# Design review: a nanobody against the antirestriction protein ArdA

The target was ArdA, an antirestriction protein from Eubacteriales; the sequence used may represent a single domain.

Target sequence: MTREQIQHEGDRPLPCAAQEAFRCRPDALSDDEKTILSAMALQKGEAEAGEIFRESPEHLRDYTILKGVNSYAALGRYYLATETTVPEELYEYMDLGALGCRYEDEHPGVFIGSDYVCYPAEEQNLTMEMQ

Starting nanobody: QVKLEESGGGSVQAGGSLRLSCAASGHTILILEMGWFRQVPGKEREGVARIDIFDNRAWYADSVRDRFTISQDNAKNTVYLQMNSLKLEDTAIYYCTLMGLVYGPRYSLEDVWGQGTQVTVSS

Co-folded model of the target and the binder:
């Protein structure tokens, strides 16, 4: 096993066997990077997302993936856990879906696969999102 | 649904050339990458070449480096594999592949495969 293969397997969330070895090469985009690129393309359009990726690939790091947050109820649970002091034992009495919609209003983004991708905060007024 | 249409396969003598084409059609919101795999009967598939559509970067298996070239059309929905200096070992079924964002009940990244095209290299 080469040093590059060892580094690749240590740095990636899933084993290469799940994605074909060719696509897990060290210079390939990770699953998270593909998810972010997709979110950026939905936000800004394919042409602009492509230009940003080619000229400023570090911009992808301005996006946040909330892993496993795949519904508005999950997003509401995330909101309570990270931005409030509400005790967890009270969550069952709250409308988690509505709280998730509130989180989306304040943190625009998009659901892709099993995750919620947040757009960068300074770009909240640029998207065609959620309408 | 997304479909891949391959063409350009066939028979050629060793040292010859072939050019494979693969056109994507149907409903895809964003194509991230396209490429080719090949399979010799009785063996595992192996990746041959890939192109990342956004930055036009190409990757090649070591066995085909400097002999094969992957490229994309200006339309960005078609990729080509130029295969030069073909060897007997290149005989295989070649499959076009695509990774892209598709809308269904929700957005998801999908991996799409063509039906395959036979390439046969003879002495």
């Amino acid at each position: 096993m080469t040093r590059e293969q060892i580094q690749h397997e240590g740095d990636r969330p899933l084993p290469c066997a799940a994605q074909e070895a060719f696509r897990c090469r060290p210079d390939a985009l990770s699953d998270d990077e593909k998810t972010i690129l997709s979110a950026m393309a939905l936000q800004k359009g394919e042409a602009e997302a492509g230009e940003i990726f080619r000229e400023s690939p570090e911009h992808l790091r301005d996006y946040t993936i909330l892993k496993g947050v795949n519904s508005y109820a999950a997003l509401g649970r995330y909101y309570l856990a990270t931005e409030t002091t509400v005790p967890e034992e009270l969550y069952e009495y709250m409308d988690l879906g509505a709280l998730g919609c509130r989180y989306e209003d304040e943190h625009p983004g998009v659901f892709i696969g099993s995750d919620y991708v947040c757009y960068p905060a300074e770009e909240q007024n640029l998207t065609m999102e959620m309408q | 649904q997304v479909k891949l249409e391959e063409s350009g396969g066939g028979s050629v003598q060793a040292g010859g050339s072939l050019r494979l084409s693969c056109a994507a059609s149907g409903h895809t919101i964003l194509i991230l990458e396209m490429g080719w795999f090949r399979q010799v009967p009785g063996k595992e598939r192996e990746g041959v070449a890939r192109i990342d559509i956004f930055d036009n970067r190409a990757w090649y298996a070591d066995s085909v480096r400097d002999r094969f070239t992957i490229s994309q059309d200006n339309a960005k929905n078609t990729v080509y594999l130029q295969m030069n200096s073909l060897k007997l070992e290149d005989t295989a079924i070649y499959y076009c592949t695509l990774m892209g964002l598709v809308y269904g009940p929700r957005y998801s990244l999908e991996d799409v495969w063509g039906q395959g095209t036979q390439v046969t290299v003879s002495s």

The site lay along a helical stretch of the target from Lys34 to Arg54, flanked by a loop around Asp27 and a strand around Val110. All structures and binding effects here came from prediction, and none was measured. Residues are numbered sequentially along each chain, without an antibody scheme. Each trial altered the working design, the best sequence up to that point, and was compared with it.

## Trial 1: Positions 30 and 107

The binder's leucine 30 was changed to histidine and tyrosine 107 to isoleucine. Leu30, in CDR1, had rested against target Ala41 and Glu46. Tyr107, in CDR3, had covered target Leu42 and Val110 and made a backbone-to-backbone hydrogen bond with Gly113.

Much weaker binding was computed, and the pair was dropped. No reliable complex emerged. Losing nonpolar contact at either position could have been responsible.

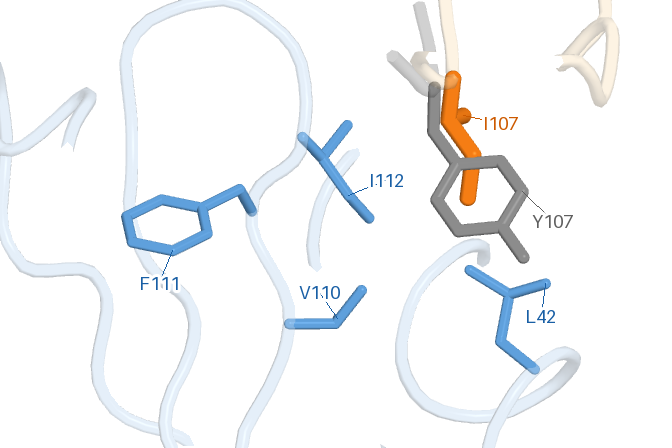
Tyrosine 107 to isoleucine, overlaid on the earlier pose near target Leu42, Val110, Phe111 and Ile112, with the old side chain gray, the new one orange and target residues blue. Only one of the repeated predictions is pictured each time, with dashes for its possible hydrogen bonds; the discussion ignores those that don't recur across predictions.

## Trial 2: Position 110

Glutamate 110 in the binder's CDR3, which had no consistent target contact, was mutated to tyrosine.

Predicted binding was worse than the working design's, so glutamate stayed. The tyrosine found no steady partner either, but the pose moved and binder Arg106 lost its hydrogen bond to the target's Gly113 backbone. The effect may have been indirect, through loop shape.

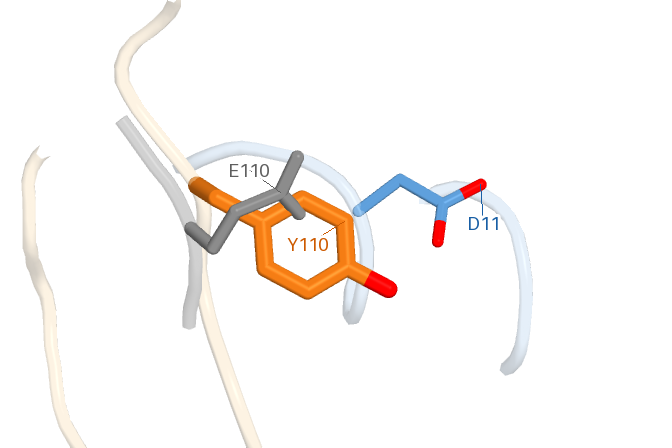
Glutamate 110 to tyrosine, with target Asp11.

## Trial 3: Positions 99 and 108

Two CDR3 mutations came together: methionine 99 to alanine and serine 108 to asparagine. The old residues had only grazed target Lys34 and Gly113, respectively.

By the model's reckoning, this was a stronger binder, and it became the working design. Both contacts stayed marginal, but the binder shifted and its Tyr107 gained contact with target Ile112. The loop may have settled better against the strand, though neither mutation could be credited alone.

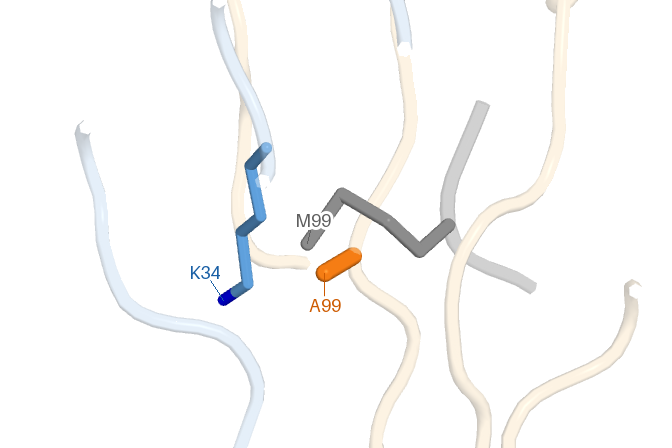
Methionine 99 to alanine, beside target Lys34.

## Trial 4: Positions 55 and 101

The binder's aspartate 55 was changed to arginine and leucine 101 to proline. Asp55, in CDR2, had lain against target Phe53 and Arg54, and Leu101, in CDR3, against Ser38 and Leu42.

The computation gave much weaker binding, without a dependable pose, and both were discarded. Arginine might have been repelled by target Arg54, or proline might have distorted CDR3.

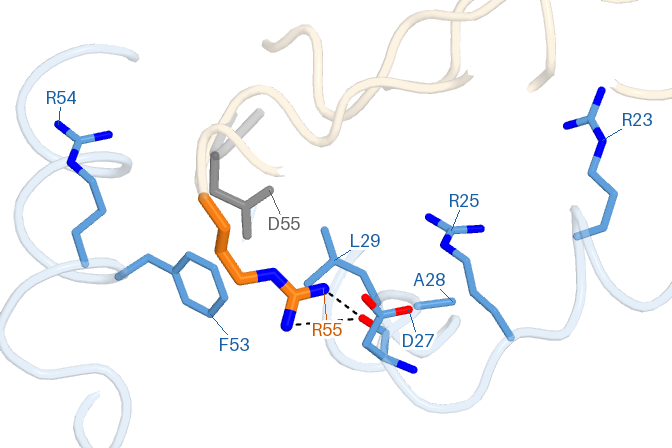
Aspartate 55 to arginine, with target residues including Asp27, Phe53 and Arg54.

## Trial 5: Position 59

Tryptophan 59 in the binder's CDR2, then touching target Met1 and Asp27, was mutated to glutamine.

Modelled binding fell below that of the working design, which was retained. In a shifted pose, glutamine only brushed target Phe22. The smaller side chain probably could not replace the ring's broad surface.

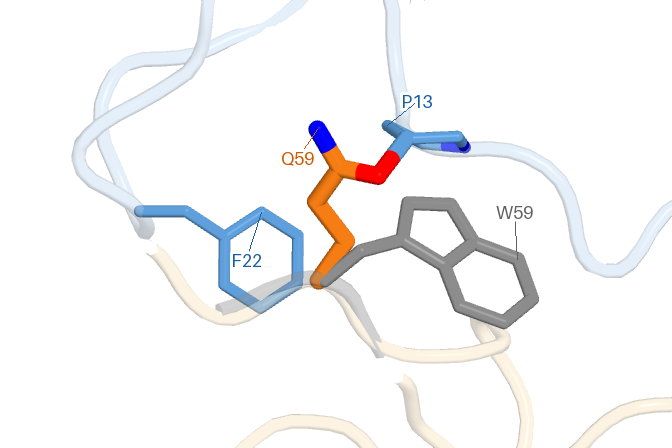
Tryptophan 59 to glutamine near target Pro13 and Phe22, with the old binder overlaid on the new pose.

## Trial 6: Position 59

The same binder residue, tryptophan 59, was changed to leucine, again starting from its contacts with target Met1 and Asp27.

The model judged this a far weaker binder, and tryptophan stayed. Leucine met target Arg25, but the pose moved and binder Tyr107 lost target Ile112. Alongside the glutamine result, this suggested that ring size or shape mattered more than hydrophobicity alone.

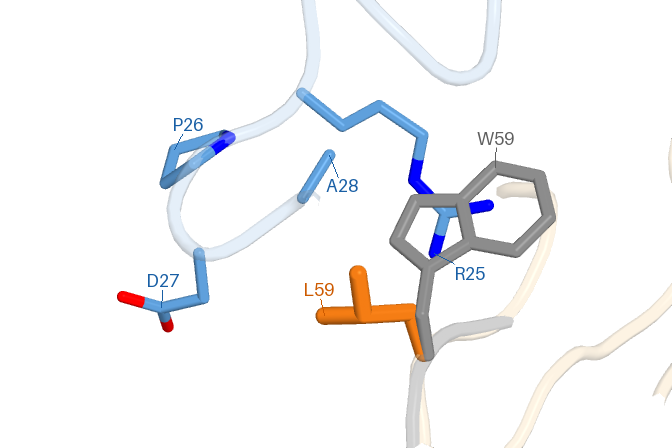
Tryptophan 59 to leucine near target Arg25 to Ala28, with the old binder overlaid on the new pose.

## Trial 7: Positions 99 and 107

The binder's alanine 99 was changed to aspartate and tyrosine 107 to leucine. Ala99 had grazed target Lys34, while Tyr107 had covered Leu42, Val110 and Ile112 and bonded to the Gly113 backbone.

Computed binding was much weaker, and the pair was set aside. In the shifted pose, Asp99 formed a salt bridge with target Lys34. Leu107 kept the backbone bond but lost the nonpolar contacts. That loss may have outweighed the salt bridge, although the aspartate could have carried its own cost.

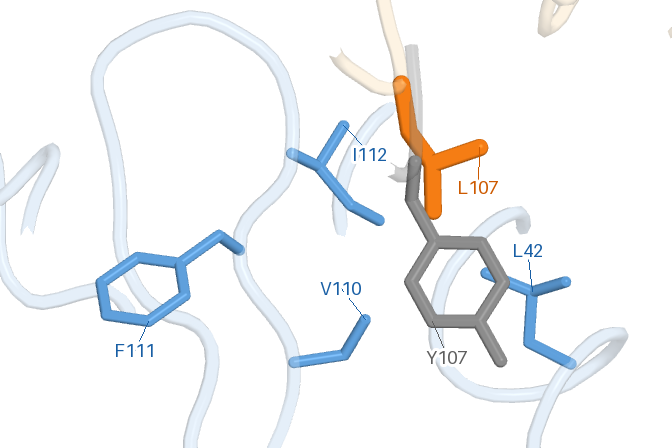
Tyrosine 107 to leucine, with target Leu42, Val110, Phe111 and Ile112.

## Trial 8: Positions 57 and 109

The binder's arginine 57 was mutated to isoleucine and leucine 109 to aspartate. Arg57, in CDR2, had no steady partner; Leu109, in CDR3, had leaned on target Lys34 and Thr35.

Binding was predicted to be far worse than the working design's, and neither mutation was kept. No credible pose was found. Aspartate may have been a poor cover for the lysine's hydrocarbon stem, but removing Arg57 could also have mattered.

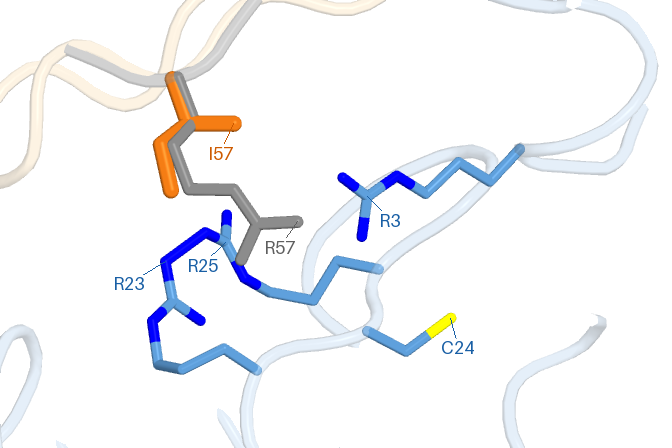
Arginine 57 to isoleucine, overlaid on the earlier pose near target Arg3, Arg23, Cys24 and Arg25.

## Trial 9: Positions 32 and 57

The binder's leucine 32 was changed to methionine and arginine 57 to glutamine. Leu32, in CDR1, had sat against target Lys34 and Leu37, whereas Arg57 had no regular contact.

The variant was modelled as a much weaker binder and was dropped. Its placement was uncertain, and the earlier contacts did not readily explain so large a loss. Leucine's branched shape may have mattered, or Arg57 may have helped indirectly.

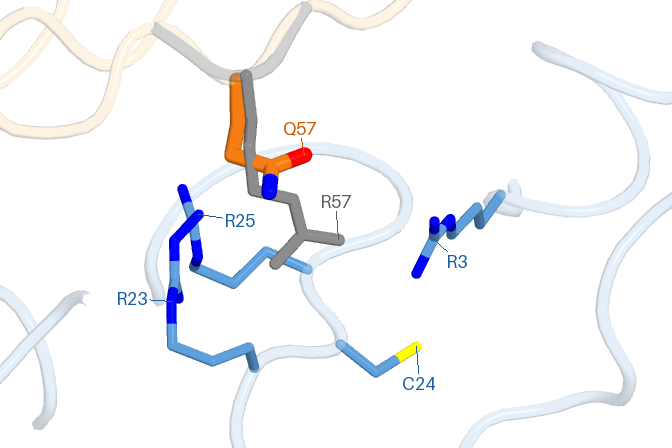
Arginine 57 to glutamine, overlaid on the earlier pose near target Arg3, Arg23, Cys24 and Arg25.

## Trial 10: Position 52

Aspartate 52 in the binder's CDR2, in faint contact with target Leu29, was mutated to valine.

Tighter binding was computed, and Val52 joined the working design. It nestled against target Ala28 and Leu29. As the pose adjusted, binder Glu33 gained a hydrogen bond to the Leu29 backbone, and binder Leu109 reached target Ile112. Valine likely suited this nonpolar patch better than a carboxylate, which is costly to strip of water.

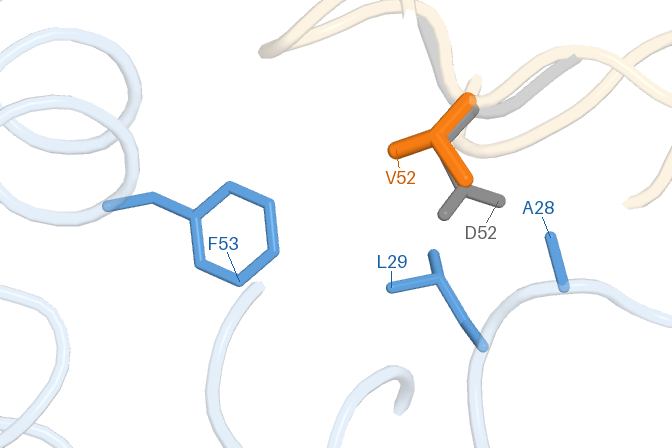
Aspartate 52 to valine near target Ala28, Leu29 and Phe53, with the old binder overlaid on the new pose.

## Trial 11: Positions 32 and 33

In the binder's CDR1, leucine 32 was changed to tyrosine and glutamate 33 to lysine. Leu32 had touched target Lys34; Glu33 had lain against Ala28 and Leu29 and hydrogen-bonded to the latter's backbone.

Predicted binding dropped far below the working design's, so both original residues stayed. The complex could not be placed with confidence. Lysine may have broken the hydrogen bond and repelled target Lys34, while tyrosine may have crowded the helix.

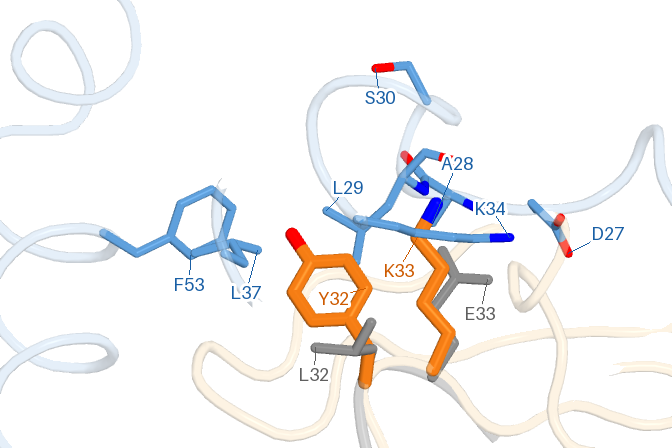
Leucine 32 to tyrosine and glutamate 33 to lysine, overlaid on the earlier pose near target Ala28, Leu29, Lys34 and Leu37.

## Trial 12: Positions 28 and 108

The binder's threonine 28 was mutated to isoleucine and asparagine 108 to arginine. Thr28, in CDR1, had no steady contact, and Asn108 had skimmed target Gly113.

The model rated this a stronger binder, and both mutations were carried forward. Ile28 still lacked a partner, and Arg108 only brushed target Ile112 and Gly113. The pose moved, and binder Leu109 lost target Ile112. These contacts did not explain the gain or show which mutation supplied it.

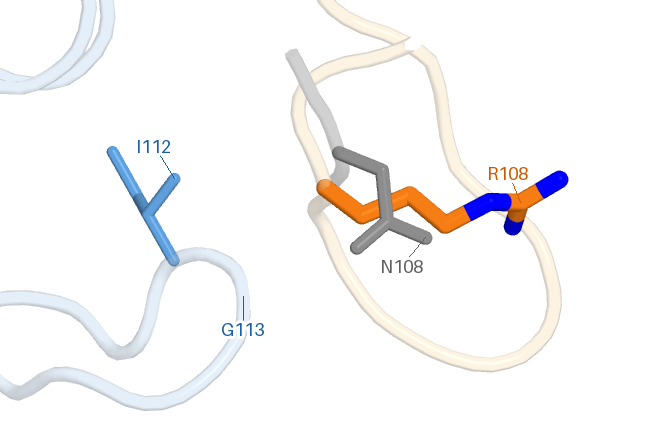
Asparagine 108 to arginine, beside target Ile112 and Gly113.

## Trial 13: Position 107

The binder's tyrosine 107 was changed to asparagine. It had spanned target Leu42, Val110 and Ile112, with its backbone bonded to Gly113.

Computed binding was much weaker, and tyrosine stayed. Asparagine preserved only the backbone bond. The pose shifted, bringing binder Leu101 and Leu109 against target Ile112 while binder Glu33 lost target Ala28. This single mutation pointed to the ring's packing as important, consistent with the earlier isoleucine and leucine variants.

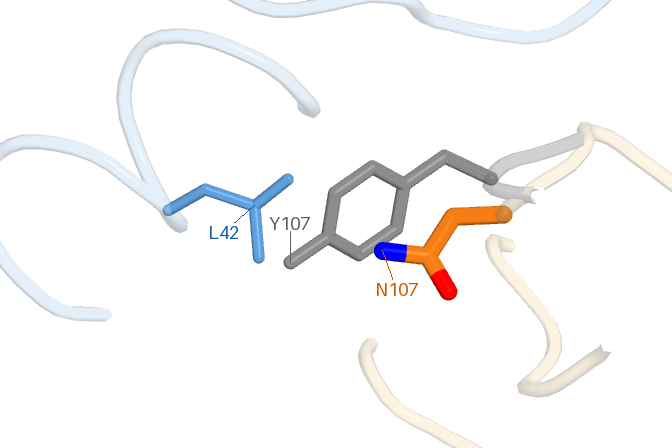
Tyrosine 107 to asparagine near target Leu42, with the old binder overlaid on the new pose.

## Trial 14: Position 109

The binder's leucine 109, lying against target Lys34 and Thr35, was mutated to valine.

Predicted binding was on par with the working design, which kept leucine. Valine held on to Lys34 but not Thr35, and binder Leu30 lost target Ala41. A shorter nonpolar side chain appeared sufficient here.

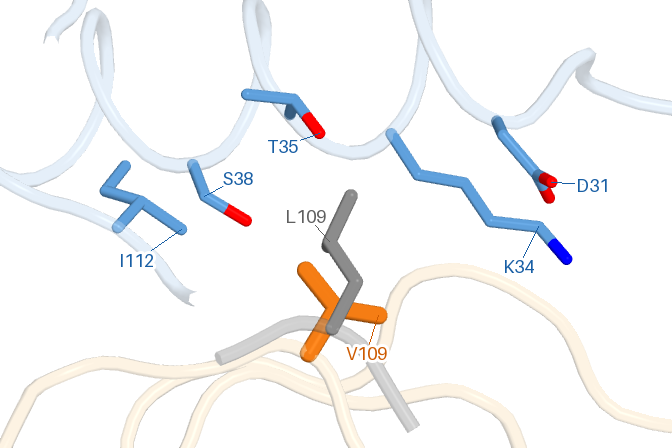
Leucine 109 to valine, with target Asp31, Lys34, Thr35, Ser38 and Ile112.

## Trial 15: Positions 54 and 107

The binder's phenylalanine 54 was changed to lysine and tyrosine 107 to valine. Phe54, in CDR2, had fitted among target Leu37, Glu46, Ala49, Gly50 and Phe53, with a backbone hydrogen bond to Arg54. Tyr107 had held target Leu42, Val110, Ile112 and Gly113.

By the model's estimate, this was a far weaker binder, and it was discarded. No trustworthy pose remained. Both aromatic contacts were probably disrupted, but changing Tyr107 alone might have sufficed.

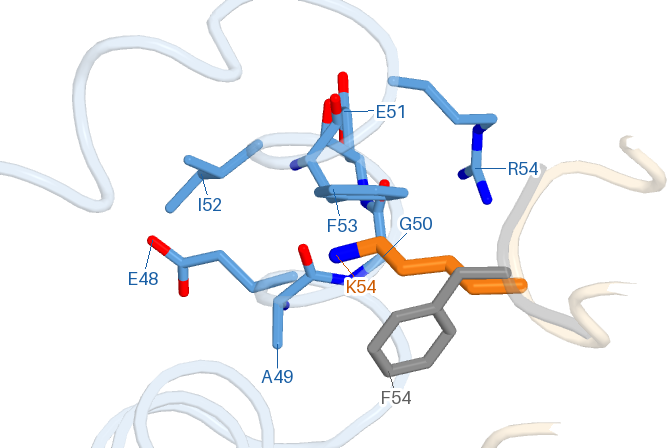
Phenylalanine 54 to lysine, overlaid on the earlier pose beside target Glu48 to Arg54.

## Trial 16: Positions 30 and 107

The binder's leucine 30 and tyrosine 107 were both mutated to arginine. Leu30 had touched target Ala41 and Glu46, and Tyr107 had covered Leu42, Val110 and Ile112 while bonding to Gly113.

Much weaker binding was computed, and neither arginine was kept. Arg30 formed a salt bridge with Glu46 but left Ala41. Arg107 retained Leu42 and the backbone bond, losing Val110 and Ile112. In the altered pose, binder Arg57 reached target Phe53 and binder Leu32 lost target Leu37. The salt bridge apparently could not repay the lost nonpolar packing.

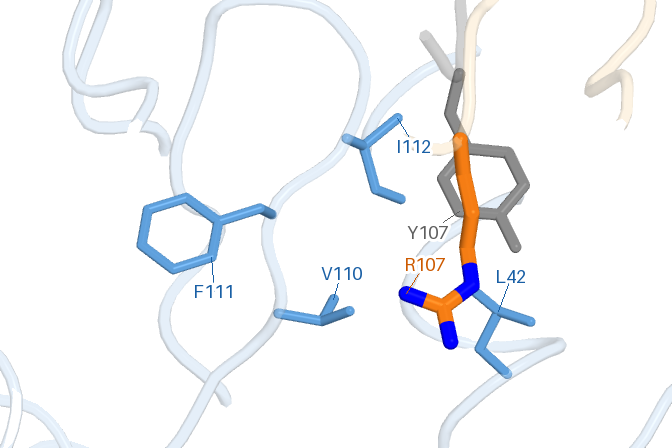
Tyrosine 107 to arginine, with target Leu42, Val110, Phe111 and Ile112.

## Trial 17: Positions 54 and 55

The binder's phenylalanine 54 was changed to alanine and aspartate 55 to glutamine. Phe54 had sat among target Leu37, Glu46, Ala49, Gly50 and Phe53 and bonded to Arg54; Asp55 had touched Phe53.

Modelled binding was far worse than the working design's, and the pair was dropped. No convincing complex formed. Removing the ring probably emptied a well-filled hollow, though glutamine's contribution was not isolated.

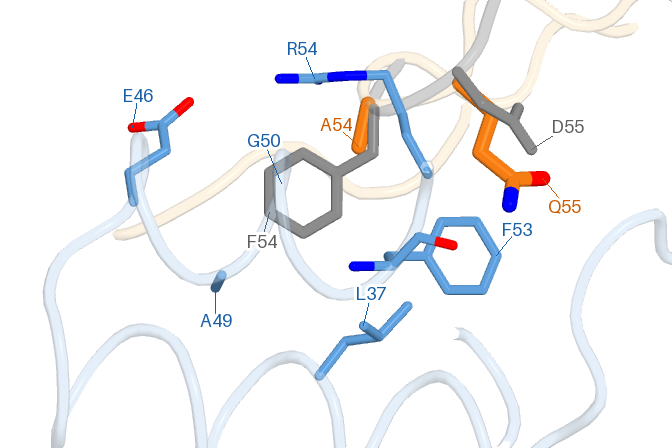
Phenylalanine 54 to alanine and aspartate 55 to glutamine, overlaid on the earlier pose near target Leu37, Gly50, Phe53 and Arg54.

## Trial 18: Position 50

Arginine 50 in the binder's CDR2, which had only grazed target Pro26 and Asp27, was mutated to leucine.

The model found the variant about as good a binder as the working design, and arginine stayed. Leucine contacted target Phe22, Arg25 and Ala28. The pose moved, with binder Trp59 and Thr97 reaching Phe22 and binder Glu33 losing Ala28. Gains and losses may have balanced.

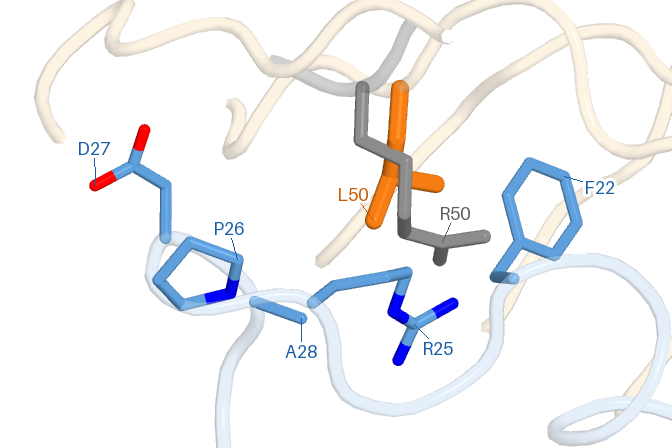
Arginine 50 to leucine, with target Phe22 and Arg25 to Ala28.

## The final design

The best design came from trial 12 and differed from the start at Ile28, Val52, Ala99 and Arg108. It was predicted to bind far better than the starting nanobody, with a confidently modelled interface.

Final sequence: QVKLEESGGGSVQAGGSLRLSCAASGHIILILEMGWFRQVPGKEREGVARIVIFDNRAWYADSVRDRFTISQDNAKNTVYLQMNSLKLEDTAIYYCTLAGLVYGPRYRLEDVWGQGTQVTVSS

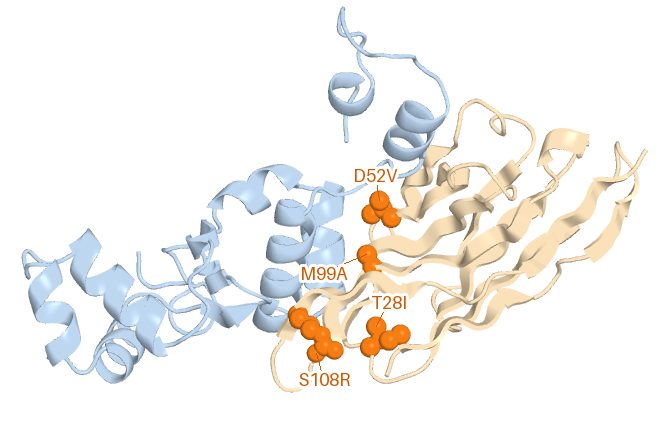
The final complex, with the target pale blue, the binder pale orange and side chains differing from the start as orange spheres.

## What the predictions favored

The predictions favored an aromatic residue at binder position 107, covering target Leu42, Val110 and Ile112; the backbone bond to Gly113 was not enough. They also supported phenylalanine at binder 54, between target Leu37 and Phe53, although it was never changed alone. Valine was preferred to aspartate at binder 52, facing target Ala28 and Leu29. Binder Trp59 outperformed both replacements, despite not being among the final contacts.

Binder leucines 30, 32, 101 and 109 lined the target's helical face, and valine was tolerated at 109. Binder Glu33 bonded to the target's Ala28 and Leu29 backbone and paired with Lys34, despite the like charge of nearby Asp27.

The models argued against replacing the aromatic rings or trading nonpolar contact for charge, since neither added salt bridge rescued its variant. Most of those mutations came in pairs, so the firmest single-position evidence concerned Val52, Trp59 and Tyr107.